Mutating a minibinder against Q553D3

Our target is the protein with UniProt accession Q553D3.

Target sequence, possibly a single domain: NRFKSVNELYSTELSYLNSLLILRDFYFIPMEVEARVTKLFKSEEINKVFSNLKSILQISTEITHLLEERLSVSPVKIGDIFVKFAPIFKIYVEYVNNFDKVAPQLKAMTENPQSKKFFSEQRNKSRVATDINSLLIMPVQRCPRYELLLREILKHTQEDHVEFKNIKSAYESIKDINKYINDR

Starting minibinder: GSRVKILVIVMGDSPEKLREFAERVIEEARKLAEKLGGKITVVVTEDGNRLLIMITVEGLTPEEAKEIAERLKELAEELAKKLGLEVYIIVEIEK

The predicted pose of the binder on its target:
């Protein structure tokens, strides 16, 4: 039903946000500290791995907050959020275009046994089984996932529903953004 | 009272122009909040060739929140055009 599909959009956004927070708190920030204190990493290497992660994290934070507010009110209206944010998702182009470089960069860094130990220790501290590579691909997958989620919500939204126009616009806007990202 | 949140994402190749943009927009936001008696919070995130500026003003009437949003959006768009920067603005007014 519609309510279930909207809740899936929210729950997967929250999961996505949590994965981005793990990347920031257990990898990005600690790696910056090591770069300054022990020189284990160079800033250039860190930037190649994470790209514009900070921008993506802030966007997901705001979307999560808005979804939480909208789900607390009846009727639930979320389509306008995605219509508004769709143009901003163009920043995902930088992350997606950089992603081919991430795995080779991480492999090069972990040839150093101290770096390999660092990544293992941070993974243990984060208490998630997922390795950093599996977390780093999530932004590459998120915009296509928004399209599928919005399509499902639209499927369950009757044409006379107050949100039909906004959900349809959101779906079409995200579909256009995904084409934009793919063409770049 | 009502709260307005304004997310401004500005990007371009000149760090100096990005800083000028942020200073001008934030200065105007603070002046408007003071004039209307609102409490303002500003958070700036730098990310490569982008600045993400979150402006929150609390303690406003709904009409005051709309006024600040319209004024800041107009300024941000005009200033971005003058400085050759790309800008995106999201406004939310909350109760």
């Amino acid at each position: 039903n519609r309510f279930k599909s909207v809740n899936e959009l929210y729950s997967t956004e929250l999961s996505y946000l949590n994965s981005l927070l793990i990347l920031r708190d257990f990898y990005f920030i600690p790696m910056e500290v090591e770069a300054r204190v022990t020189k284990l990493f160079k800033s250039e290497e860190i930037n190649k791995v994470f790209s514009n992660l900070k921008s993506i994290l802030q966007i997901s934070t705001e979307i999560t907050h808005l979804l939480e507010e909208r789900l607390s009110v009846s009727p639930v209206k979320i389509g306008d959020i995605f219509v508004k944010f769709a143009p901003i998702f163009k920043i995902y182009v930088e992350y997606v275009n950089n992603f081919d470089k991430v795995a080779p960069q991480l492999k090069a860094m972990t040839e150093n046994p101290q770096s390999k130990k660092f990544f293992s220790e941070q993974r243990n501290k984060s208490r998630v089984a997922t390795d950093i590579n599996s977390l780093l691909i999530m932004p590459v997958q998120r915009c296509p996932r928004y399209e599928l989620l919005l399509r499902e919500i639209l499927k369950h939204t009757q044409e006379d529903h107050v949100e039909f126009k906004n959900i349809k616009s959101a779906y079409e806007s995200i579909k256009d953004i995904n084409k934009y990202i793919n063409d770049r | 009272g009502s709260r307005v949140k304004i997310l401004v994402i500005v990007m371009g190749d000149s760090p100096e122009k990005l800083r000028e943009f942020a200073e001008r927009v934030i200065e105007e936001a603070r002046k408007l909040a003071e004039k209307l008696g609102g409490k303002i919070t500003v958070v700036v995130t730098e990310d490569g060739n982008r600045l993400l500026i979150m402006i929150t003003v609390e303690g406003l009437t709904p009409e005051e929140a709309k006024e600040i949003a319209e004024r800041l959006k107009e300024l941000a768009e005009e200033l971005a055009k003058k400085l050759g920067l790309e800008v995106y603005i999201i406004v939310e007014i909350e109760k």

All structures and binding outcomes here are predictions, with no affinity measurements behind them.

We begin with two binder mutations, T45W and M54V. Thr45 rests against the target's Lys54, and Met54 against its Glu62. The pair is strongly disfavored by the calculation, so we keep the starting design. No reliable complex emerges, leaving us no contacts to interpret.

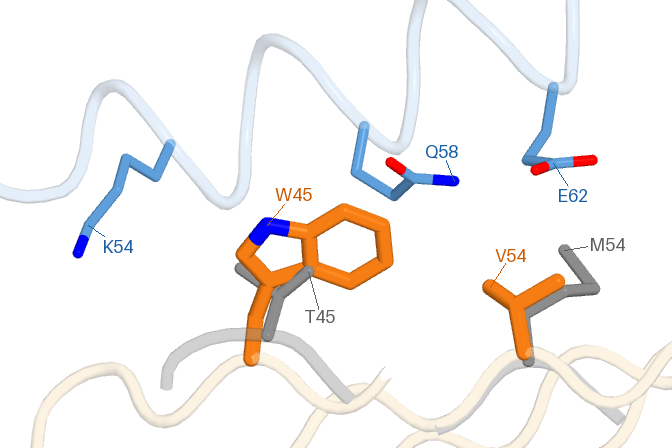
T45W and M54V, with old side chains in gray, new ones in orange, and target Lys54, Gln58 and Glu62 in blue. In every panel, a dashed line is a polar contact in that particular model; the text counts only contacts that most of the models share.

The next step pairs M54V with I9F, where Ile9 touches the target's Ile59 and Ile88. Predicted binding is about the same, and the starting design stays. Phe9 trades target Ile59 for Ile91, while Val54 still reaches Glu62. Since valine is tolerated here, tryptophan was probably the earlier problem.

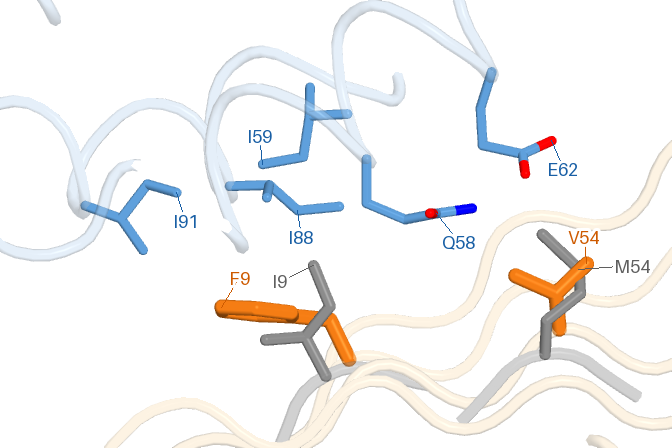
I9F and M54V among target Gln58, Ile59, Glu62, Ile88 and Ile91.

Now M54V comes with Y88F, at a tyrosine lying on the target's Pro87 and Ile88. This is a slightly better predicted binder and becomes the running best. Both positions keep their partners, while binder Arg3 gains a salt bridge to target Glu69 and binder Leu7 meets target Phe85. The fit may be a little closer, though we cannot credit either mutation alone.

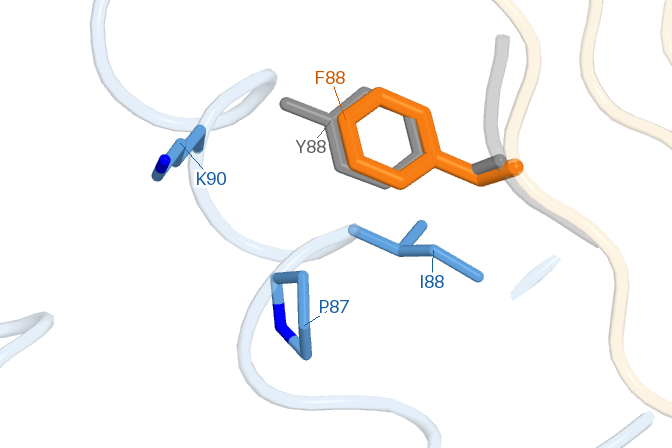
Y88F beside target Pro87, Ile88 and Lys90.

From there, F88Y restores the tyrosine over target Pro87 and Ile88, and T45V replaces a threonine that now only grazes target Lys54 and Gln58. The calculation slightly favors this, and we carry both forward. The ring keeps its contacts, and Val45 settles against Lys54 and Gln58, perhaps suiting the nonpolar stretches of their side chains.

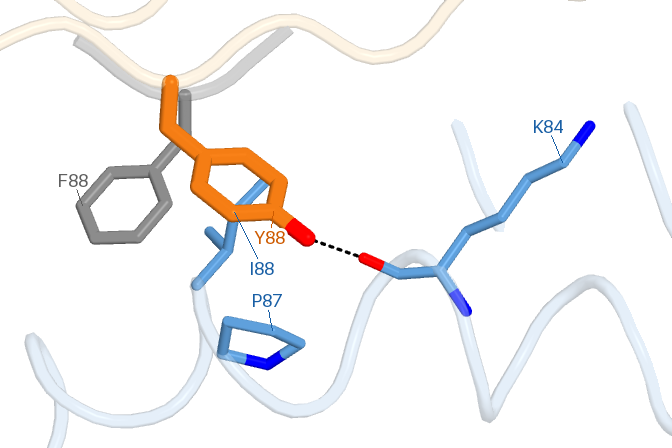
F88Y beside target Lys84, Pro87 and Ile88.

Consider K5H with Y88Q. Lys5 forms a salt bridge with target Glu62, and Tyr88 covers target Pro87 and Ile88. The result is predicted to bind far worse, and we drop it. The binder sits differently, with His5 on target Ile91 and Gln88 just brushing target Gln58. Losing a charge pair and an aromatic contact together plausibly undermines the original arrangement.

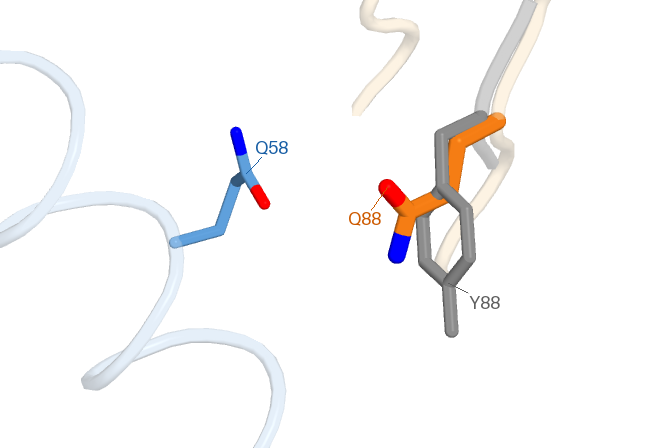
Y88Q near target Gln58, with the old binder superimposed on the new pose.

Our next step combines V45T and T56V. Val45 leans on target Lys54 and Gln58, whereas Thr56 has no consistent partner on the target. Together they are predicted to be very damaging. Thr45 only skims Lys54, and Val56 finds no steady partner either. Binder Arg3, Leu7 and Ile9 lose target Glu69, Phe85 and Ile88, respectively, which suggests an indirect shift in how the sheet sits.

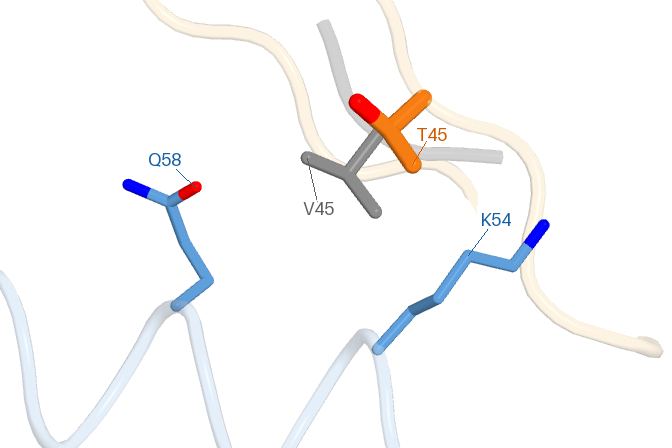
V45T next to target Lys54 and Gln58.

Back on the running best, we try V45T with V54I. Both valines touch target Gln58, and Val54 also touches target Glu62. This design is a poorer predicted binder. Ile54 keeps the same partners, while Thr45 makes only faint contact. Looser packing at 45 or extra bulk at 54 could be responsible.

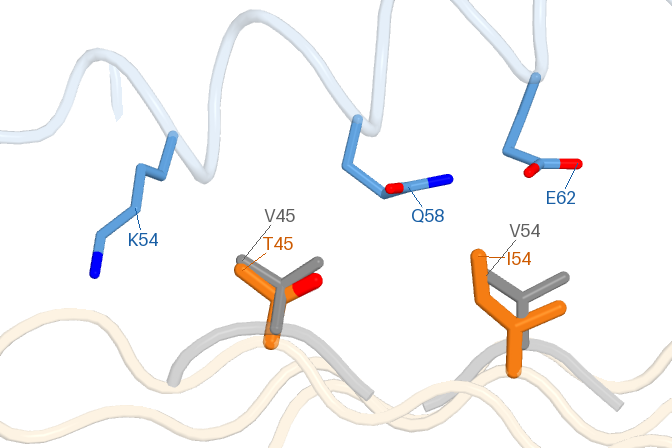
V54I and V45T with target Lys54, Gln58 and Glu62.

What about V45T alongside L7Y, which replaces the leucine lying against target Phe85? The calculation strongly disfavors the pair. It gives no trustworthy placement of the binder, so we can only suspect that a larger, more polar ring fits this hydrophobic spot poorly.

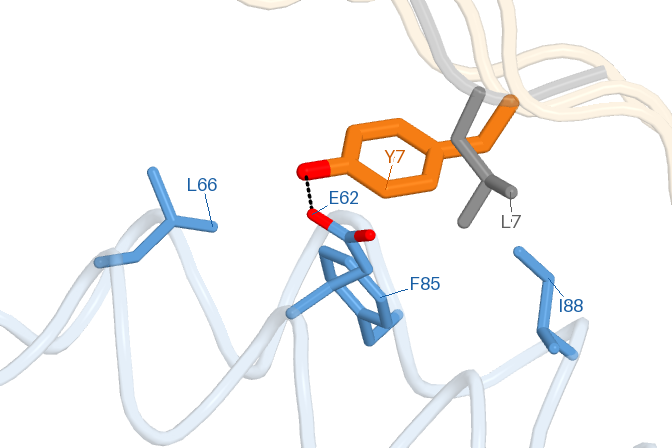
L7Y amid target Glu62, Leu66, Phe85 and Ile88.

Now V45T is joined by E92D. Glu92 touches target Leu66 and forms salt bridges with its Arg70 and Lys84, close to the like charge of its Asp80. This design is predicted to bind better and becomes the running best. Asp92 keeps those contacts, although it also lies near the target's acidic Glu69. Thr45 now hydrogen bonds to target Gln58, and binder Arg50 to target Ser55. The shorter acid may let the sheet seat more snugly, but the two mutations are not separated here.

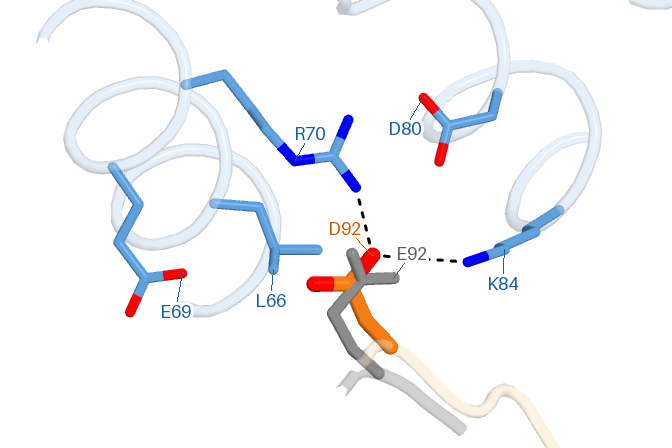
E92D among target Leu66, Glu69, Arg70, Asp80 and Lys84.

We then take T56Y, at the threonine lacking steady target contact, with D92E, which lengthens the acid bridging target Arg70 and Lys84. We get a far poorer predicted binder and set it aside. Tyr56 gains no lasting contact, Glu92 loses both salt bridges, and binder Arg3, Leu7 and Ile9 again lose their partners. The resemblance to the T56V step suggests that Thr56 matters indirectly.

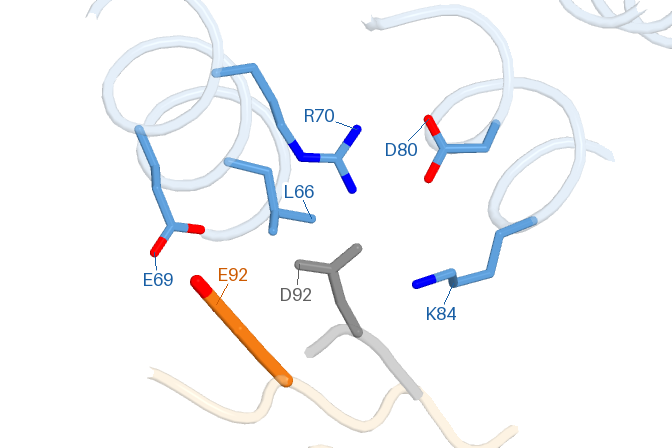
D92E with target Leu66, Glu69, Arg70, Asp80 and Lys84.

Another step couples D92E to V43W, where Val43 lightly brushes target Gln58. The combination is predicted to be highly damaging. Yet Trp43 hydrogen bonds to Gln58, and Glu92 retains both salt bridges. Binder Tyr88 does lose a hydrogen bond to the backbone of target Lys84, but the contacts hardly explain so large a drop.

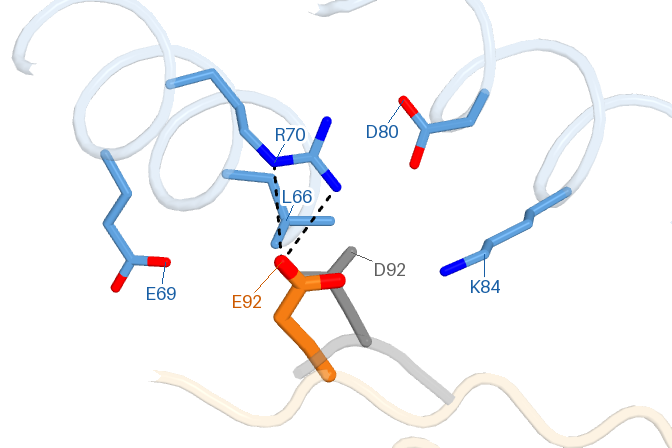
D92E facing target Arg70 and Lys84, with Leu66, Glu69 and Asp80 nearby.

Turn to R3H and D47H. In the running best, Arg3 pairs with target Glu69, while Asp47 touches target Asn52 and Lys54 and hydrogen bonds to both the backbone and side chain of target Ser55. This variant is heavily disfavored by the calculation. No dependable binding geometry appears, and the histidines probably cannot reproduce those polar contacts.

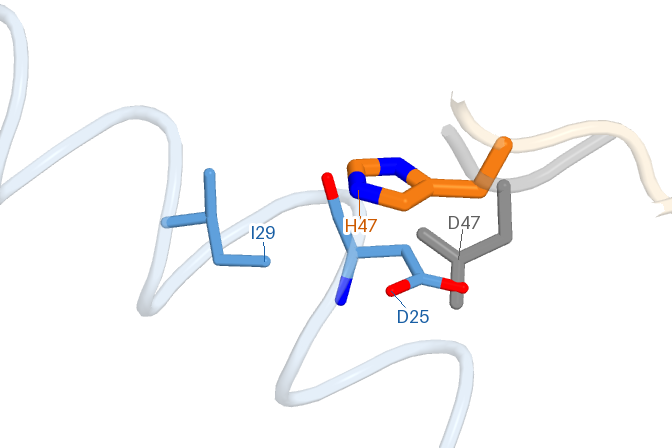
D47H near target Asp25 and Ile29, with the old binder overlaid on the new pose.

Next comes D92Q alone, putting a neutral amide in place of the acid that pairs with target Arg70 and Lys84. It is predicted to bind far worse. Gln92 retains only target Leu66, and binder Arg3, Leu7 and Ile9 lose their contacts too. This time one mutation is responsible, most likely through the lost charge, although glutamine is also longer.

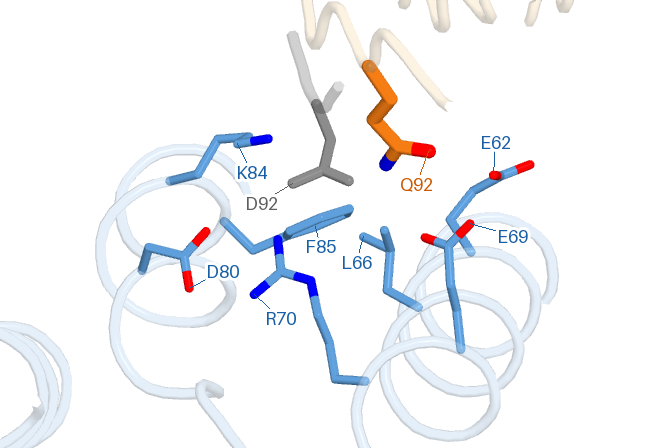
D92Q surrounded by target residues including Leu66, Arg70, Lys84 and Phe85.

We also try V43R with D92E, changing the valine at the fringe of target Gln58 and that same bridging aspartate. The calculation strongly disfavors them, and the running best stands. Arg43 merely grazes target Gln58 and Glu62, and Glu92 keeps its salt bridges. Binder Arg50 and Tyr88 lose their hydrogen bonds to target Ser55 and Lys84, and Val54 leaves Gln58. Either longer side chain might nudge the sheet out of place.

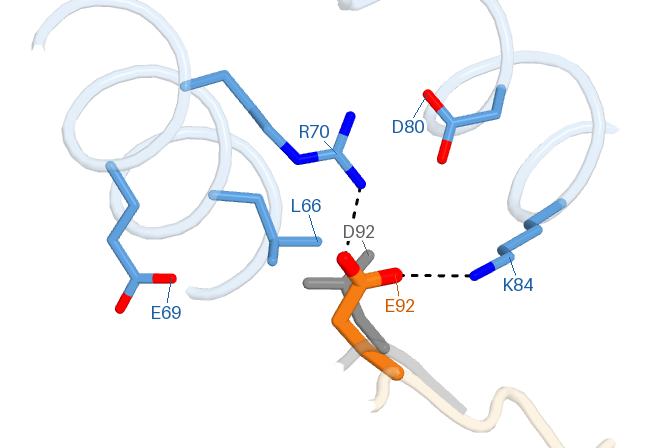
D92E alongside target Leu66, Glu69, Arg70, Asp80 and Lys84.

The overall best is therefore the design from the V45T and E92D step. It differs from the start only by M54V and E92D, yet it is a far better predicted binder, with a confidently modelled interface.

Its sequence: GSRVKILVIVMGDSPEKLREFAERVIEEARKLAEKLGGKITVVVTEDGNRLLIVITVEGLTPEEAKEIAERLKELAEELAKKLGLEVYIIVDIEK

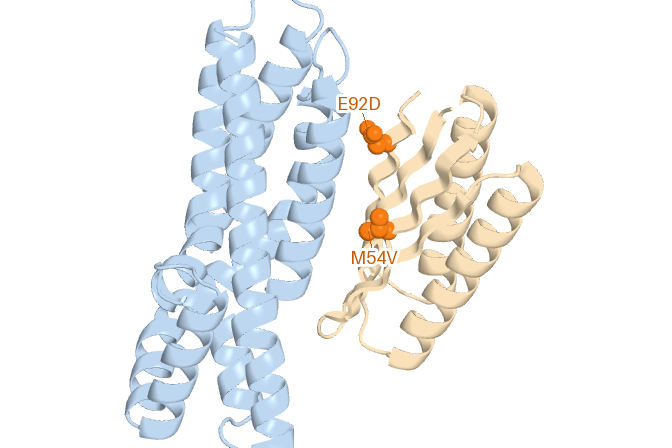
The final complex, with the target pale blue, the binder pale orange, and the M54V and E92D side chains as orange spheres.

So what does this target want? The predictions favor a sheet laid across its helices, with binder Leu7, Ile9, Ile90 and an aromatic ring at 88 covering the hydrophobic patch of target Phe85, Pro87 and Ile88. Most clearly, they favor an acid at binder position 92 facing target Arg70 and Lys84, with aspartate in the best design. That design also uses Arg3, Lys5 and Arg50 to meet target Glu69, Glu62 and Glu94, respectively, Asp47 to hold target Ser55, and backbone hydrogen bonds from Glu46 and Val91 to target Lys54 and Lys84.

Near target Gln58, the predictions favor compact binder side chains: valine at 54, and threonine or valine at 45. They argue against neutralizing binder position 92. Less directly, since these mutations came in pairs, they also argue against bulky residues at 7, 43 and 45, replacing Thr56, and giving up the ring at 88 or the charges at 3, 5 and 47.